# Swapping side chains on a nanobody against a DUF2442 protein

Our target was a DUF2442 domain-containing protein from Thermoleophilia.

Target sequence: MLRVTEVETLDGHRLRVGFNDGVVRDVDCSFLLHGTLGEPLRDPDYFKQARVDEEARTVVWPNGLDPAPELLHGDNEPATPKRSRSTAIQA

Starting nanobody, numbered sequentially along the chain: QVQLQESGGGLVQPGGSLRLSCAASGSTSGILSTGWYRQDPGKGRELVALITSNGLTIYAGSVKGRFTISRDNAKNTVYLEMSSLKPEDTAVYYCNAIVARSRRIKLNFWGQGTQVTVSS

The two are predicted to dock like this:
């Protein structure tokens, strides 16, 4: 199963991501900057808080945003980037 | 379920100050972040300030140095201290909480909003 093993923040909204298959990718995360989970990423100091969560086996930010490893790896053709399904319940 | 109640909005002159409060009630365990968004008519809600459960704070560039977010855990309340208010800060301010329901499910909860009007 694909999982993220390492993450490093780069300039802009980019990450250097290492995977359990030995691949390292520089990922442009601009597709994540929407919604209540993604909008905080626009702040560079918050973006730097990316870390690998051992239980999620992917990159996680403090508010719970956790993109699928496959989205970061580029396995799927990204017509629309995958997002967390835990989106807002509007009043 | 989490309910959020905002208070503290009102009319103030340019350069003035207001303090908004967001009191959380209900099942408040699992809150990952609490923050403030504001909305102009015909536009989406924009982030103003956010505080995470581990205490990290985030501010929109337009409010840095003027607004301060803080949390009182004993009262389950998050505050937004707004100073040096400008007419462009006029908006409805909404409290938002992101709550983990499980490792993979996060939910947004919203308050009903409080109006802030900055006018001469």
């Amino acid at each position: 199963m694909l999982r993220v093993t390492e993450v490093e923040t780069l300039d802009g909204h980019r990450l250097r991501v290492g995977f359990n298959d030995g691949v390292v990718r520089d990922v442009d995360c601009s597709f994540l900057l929407h919604g209540t989970l993604g909008e905080p990423l626009r702040d560079p100091d918050y973006f730097k808080q990316a870390r690998v969560d051992e239980e999620a086996r992917t990159v996680v930010w403090p508010n719970g945003l956790d993109p699928a490893p496959e989205l970061l790896h580029g396995d799927n053709e990204p017509a629309t980037p995958k997002r967390s399904r835990s989106t807002a319940i509007q009043a | 379920q989490v309910q959020l109640q905002e208070s503290g909005g009102g009319l103030v002159q340019p350069g003035g100050s207001l303090r908004l409060s967001c009191a959380a009630s209900g099942s408040t365990s699992g809150i990952l972040s609490t923050g403030w968004y504001r909305q102009d008519p015909g536009k989406g809600r924009e982030l103003v300030a956010l505080i995470t459960s581990n205490g990290l704070t985030i501010y929109a560039g337009s409010v840095k140095g003027r607004f301060t977010i803080s949390r009182d855990n004993a009262k389950n309340t998050v505050y937004l201290e707004m100073s040096s208010l400008k007419p462009e800060d006029t908006a409805v301010y909404y409290c938002n909480a992101i709550v983990a329901r499980s490792r993979r499910i996060k939910l947004n909860f919203w308050g009903q909003g409080t109006q802030v009007t900055v006018s001469s």

Every structure here, and every gain, loss or tie, was a computational estimate rather than a measurement.

## 1. S33R and I98L

In the S33R, I98L candidate, the binder's predicted hold on the target was far weaker than that of our baseline, the starting design. In CDR1, S33 had only grazed target N63, while I98 in CDR3 had rested against target T36, L37 and N63. The candidate found no reliable pose, perhaps because arginine crowded the site or leucine's branching fitted poorly. Neither swap was kept.

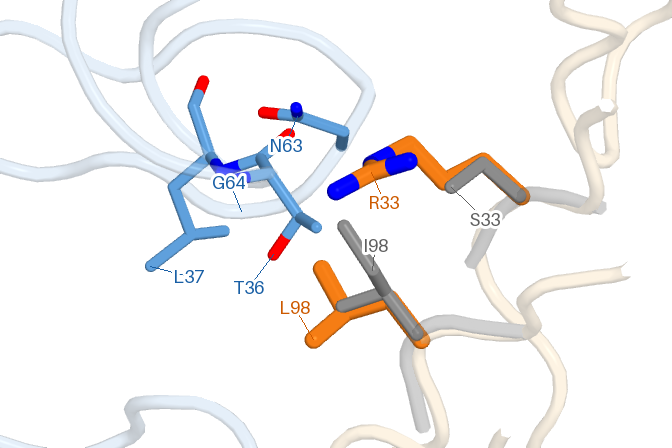
S33R and I98L laid onto the earlier pose, with old side chains gray, new ones orange, and target T36, L37, N63 and G64 blue. Dashes in these pictures mark polar contacts in a single prediction; some don't hold up in repeat predictions, and the text doesn't count them.

## 2. R104T

After R104T, the modelled interface was much less stable, so the baseline stood. R104 in CDR3 had made no consistent contact with the target, yet with threonine there the binder could not be placed confidently. The contacts did not explain this loss.

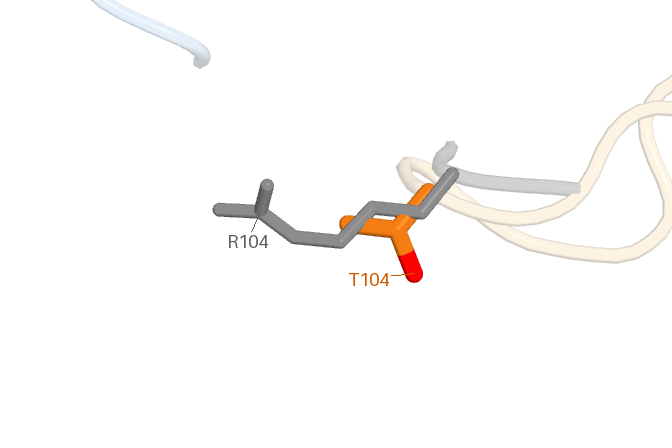
R104T, with no target residue close enough to draw.

## 3. L56F

Next came L56F, and the result was a tighter predicted binder than the baseline. In CDR2, leucine had lain against target Y46 and Q49. Phenylalanine kept both and reached target D45, while binder I58 picked up target P40. The broader aromatic ring probably covered this helical patch better. This candidate became the baseline.

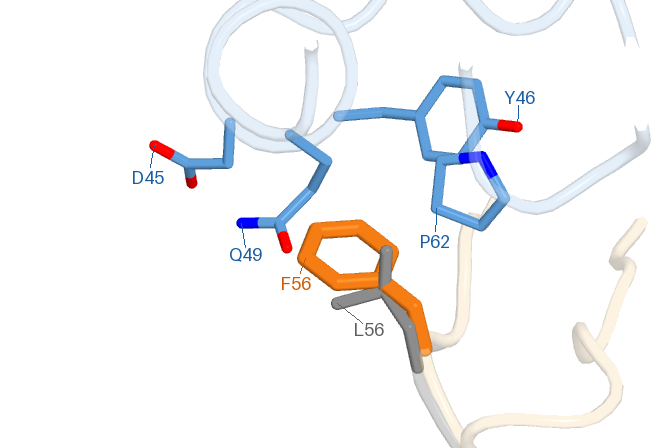
L56F beside target D45, Y46, Q49 and P62.

## 4. F56I and N108D

In simulations of the complex, the F56I, N108D candidate was predicted to bind less favorably than the baseline. I56 still met target Y46 and Q49, but traded D45 for P62. In CDR3, D108 preserved asparagine's hydrogen bond to target T36 but lost the packing against it. Either change could have been costly, and both were dropped.

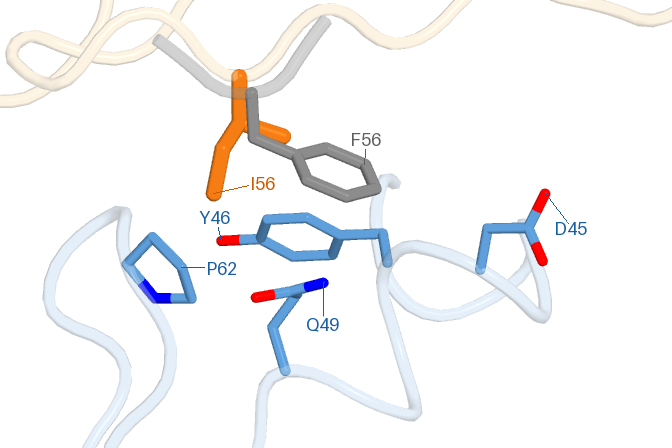
F56I beside target D45, Y46, Q49 and P62.

## 5. T52E and L107T

T52E with L107T was worth a look, because it greatly impaired predicted binding. T52 in CDR2 had leaned on target P62, whereas L107 in CDR3 had no steady partner. No trustworthy pose emerged. A charge beside proline's nonpolar ring was a plausible cause, though the swaps were not separated. The baseline stayed.

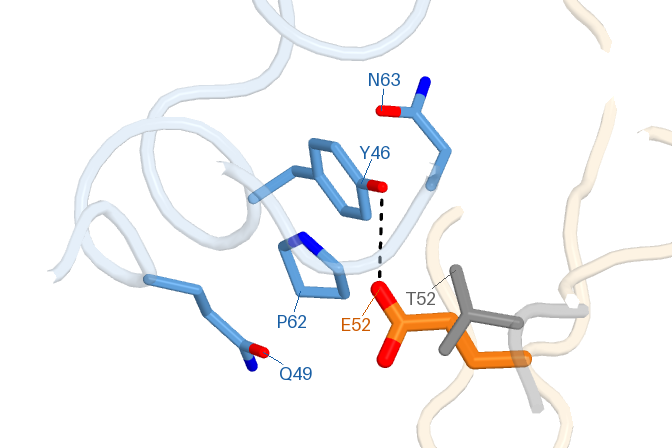
T52E near target Y46, Q49, P62 and N63.

## 6. S33D and I58L

With S33D and I58L, the binder's computed grip was far weaker, and neither swap survived. S33 had skimmed target N63, and I58 in CDR2 had nestled against target P40, D43 and Y46. With no dependable new pose, we could only suspect a poorly accommodated charge at 33 or a shape mismatch at 58.

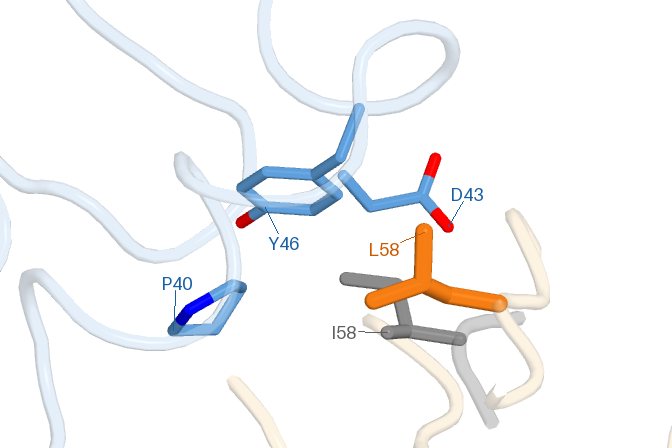
I58L beside target P40, D43 and Y46.

## 7. L50G and I98V

The interface after L50G and I98V was predicted to be much less stable. L50 in CDR2 had brushed target P40, and I98 had covered target T36 and L37. Both swaps removed nonpolar bulk and might have left gaps, but the pose was too uncertain to show them. Both were discarded.

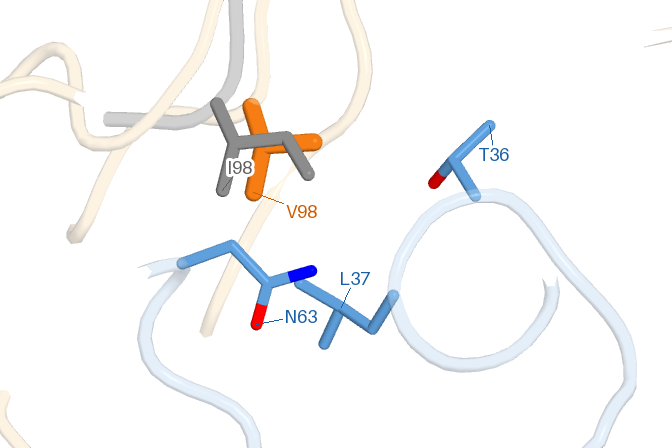
I98V near target T36, L37 and N63.

## 8. I98R and N108S

Here the swaps were I98R and N108S, and they gave a far looser predicted binder. Both original residues had engaged target T36, I98 by packing that extended to L37, and N108 by packing and a hydrogen bond. The candidate had no clear placement. Arginine may have suited that uncharged patch badly, or serine may have fallen short of it. The baseline held.

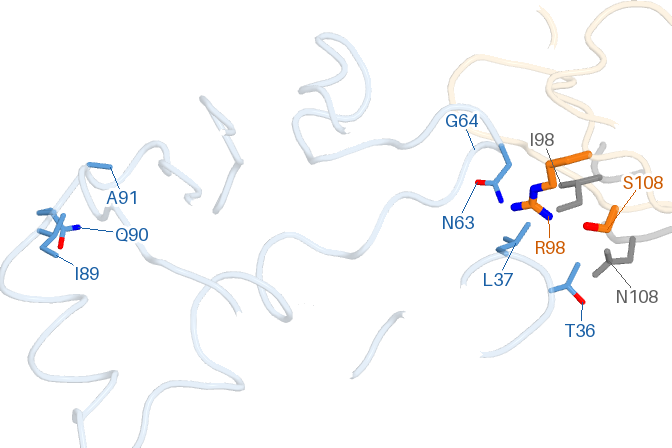
I98R and N108S with target residues including T36, L37, N63 and G64.

## 9. I98M and R103A

In simulations, the I98M, R103A candidate was predicted to bind far less favorably and was set aside. Alanine could not supply the salt bridge that R103 in CDR3 had made while lying against target E55. Flexible methionine may also have fitted target T36 and L37 less snugly than isoleucine. No convincing pose was available to check either idea.

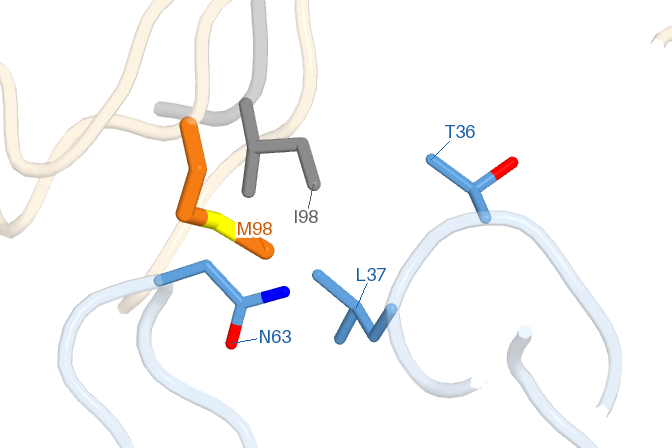
I98M near target T36, L37 and N63.

## 10. T52V and R103I

T52V with R103I deserved a look, because it improved predicted binding. Valine, shaped like threonine but with a methyl for the hydroxyl, kept target P62 and added Y46. I103 gave up the salt bridge but packed against target E55 and, newly, A56. Binder N54 also gained a hydrogen bond to target Q49. So the salt bridge appeared dispensable in this pairing, perhaps offset by nonpolar packing. Both swaps entered the baseline.

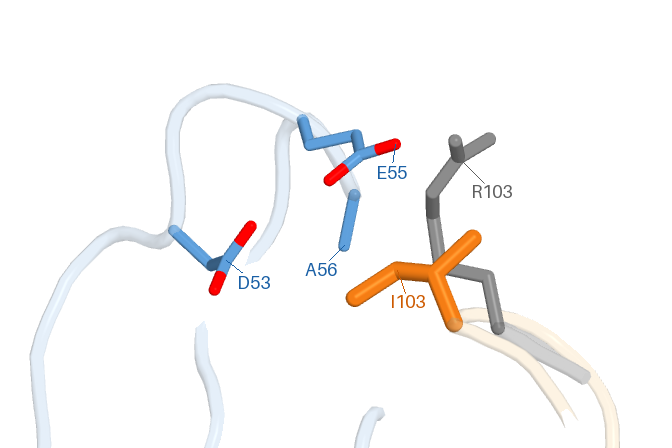
R103I near target D53, E55 and A56.

## 11. L32R and L50I

In the L32R, L50I candidate, the binder's modelled hold was stronger. Their partners did not change: binder position 32 in CDR1 still touched target N63, and position 50 still sat against target P40. Elsewhere, binder N54 gained packing with target P62, and binder R104 hydrogen-bonded to the backbone of target A56. That suggested a subtle reseating, attributable to neither swap alone. Both were carried forward.

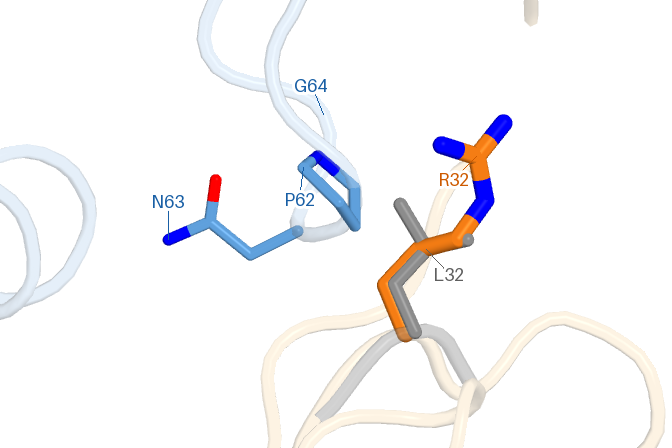
L32R near target P62, N63 and G64.

## 12. S33I and I50L

After S33I and I50L, the computed interface was far less stable, and the baseline remained. S33 had lightly touched target N63 and I50 had pressed on target P40, but now the pose was unresolved. Since earlier baselines had accommodated L50, suspicion fell more on the bulky I33, without proof.

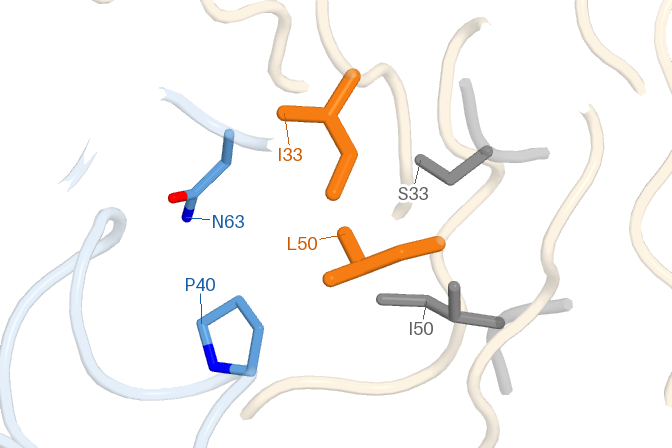
S33I and I50L with target P40 and N63.

## 13. N54D and N108H

We then came to N54D with N108H, a much looser predicted binder than the baseline. N54 in CDR2 had hydrogen-bonded to target Q49 and touched P62, while N108 had bonded to and packed against target T36. Aspartate's charge or histidine's ring might have disturbed these contacts, though no firm pose showed how. Neither swap stayed.

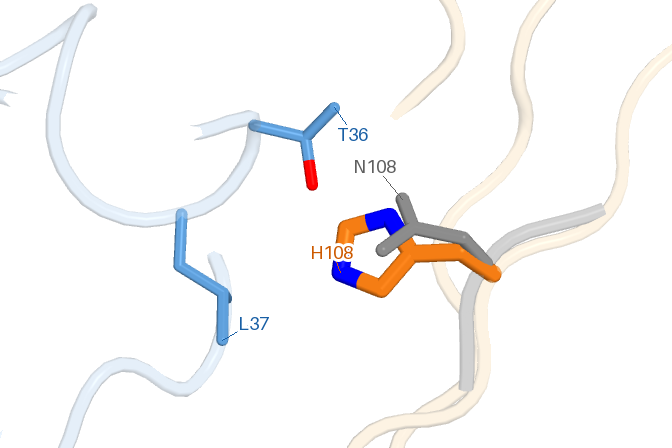
N108H laid onto the earlier pose, beside target T36 and L37.

## 14. N54Y

In the simulated complex, the N54Y candidate was predicted to bind less favorably than the baseline. Tyrosine retained both the hydrogen bond to target Q49 and the packing against target P62, so the contacts left the decline unexplained. Asparagine was kept.

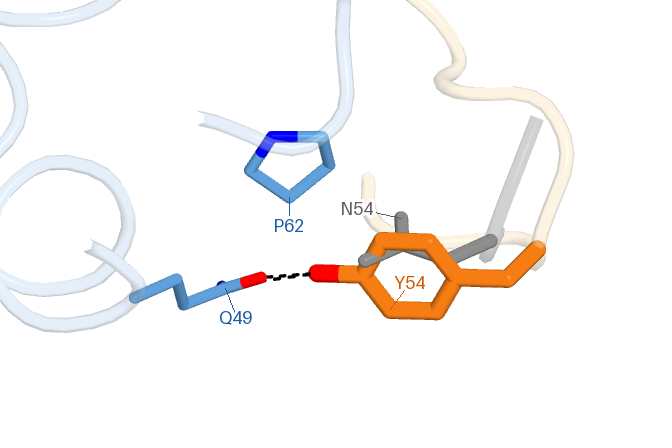
N54Y beside target Q49 and P62.

## 15. N96P

N96P merited a look, because it sharply reduced predicted binding. N96, at the base of CDR3, had scarcely reached target T36, yet the candidate had no credible pose. Proline restricts the backbone and lacks an amide hydrogen, so it may have distorted the loop's support. The swap was dropped.

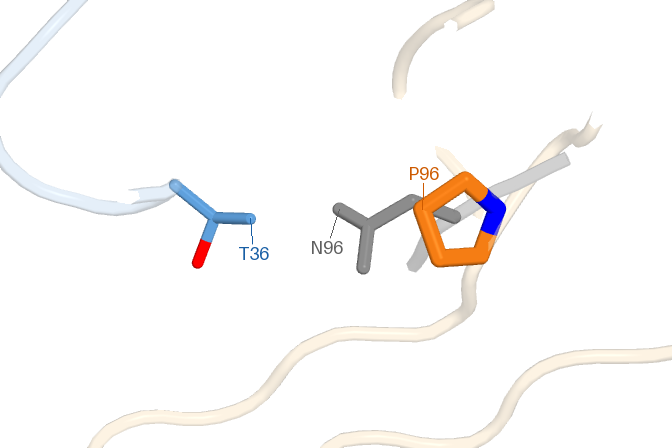
N96P laid onto the earlier pose, near target T36.

## 16. S33A

With S33A, the binder's predicted hold was about unchanged. Alanine grazed target N63 just as serine had, and binder V52 gained a contact with that same residue. Serine's hydroxyl therefore seemed to contribute little. The baseline kept S33.

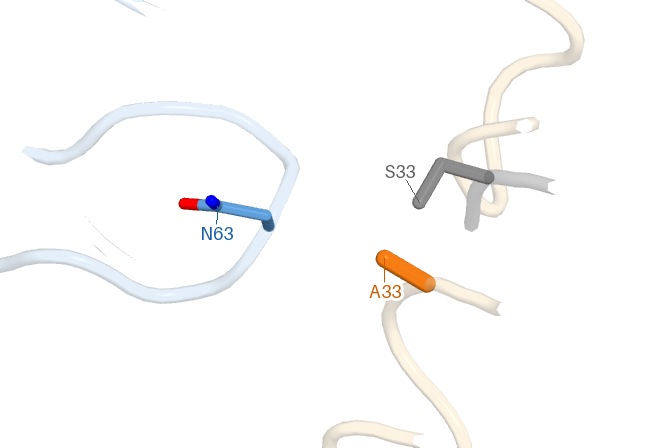
S33A beside target N63.

## What the predictions favored

The best design was candidate 11, carrying L32R, L50I, T52V, L56F and R103I. It was predicted to bind far better than the start, with a confidently modelled interface.

Final sequence: QVQLQESGGGLVQPGGSLRLSCAASGSTSGIRSTGWYRQDPGKGRELVAIIVSNGFTIYAGSVKGRFTISRDNAKNTVYLEMSSLKPEDTAVYYCNAIVARSIRIKLNFWGQGTQVTVSS

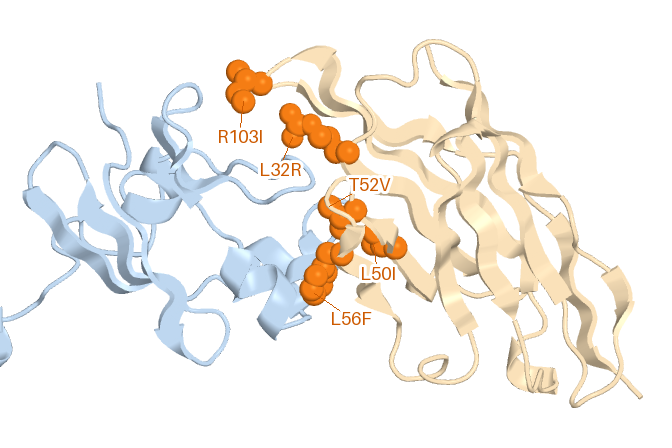
The whole final complex, with the target pale blue, the binder pale orange, and side chains that differ from the start as orange spheres.

So what did this target want? In CDR2, the predictions favored nonpolar packing: an aromatic F56 against target D43, D45 and Y46, and branched I50, V52 and I58 across target P40, Y46 and P62. Beside them, the compact, neutral N54 hydrogen-bonded to target Q49.

Around target T36, they favored binder I98 and the hydrogen-bonding N108, supported by framework Y37 and W110. Every candidate that replaced I98 or N108 fared worse, although each carried a second swap. Binder I103 covered target E55 and A56, while the positive R104 and K106 formed salt bridges with target D66 and hydrogen bonds to the target backbone. Binder R32 and L47 added packing against target N63 and E39, respectively.

The predictions argued most directly against threonine at binder position 104, tyrosine at 54 and proline at 96. More tentatively, from paired swaps, they favored keeping binder position 33 small and neutral, preserving bulk at 50, and avoiding charge at 52, 54, 98 and 108.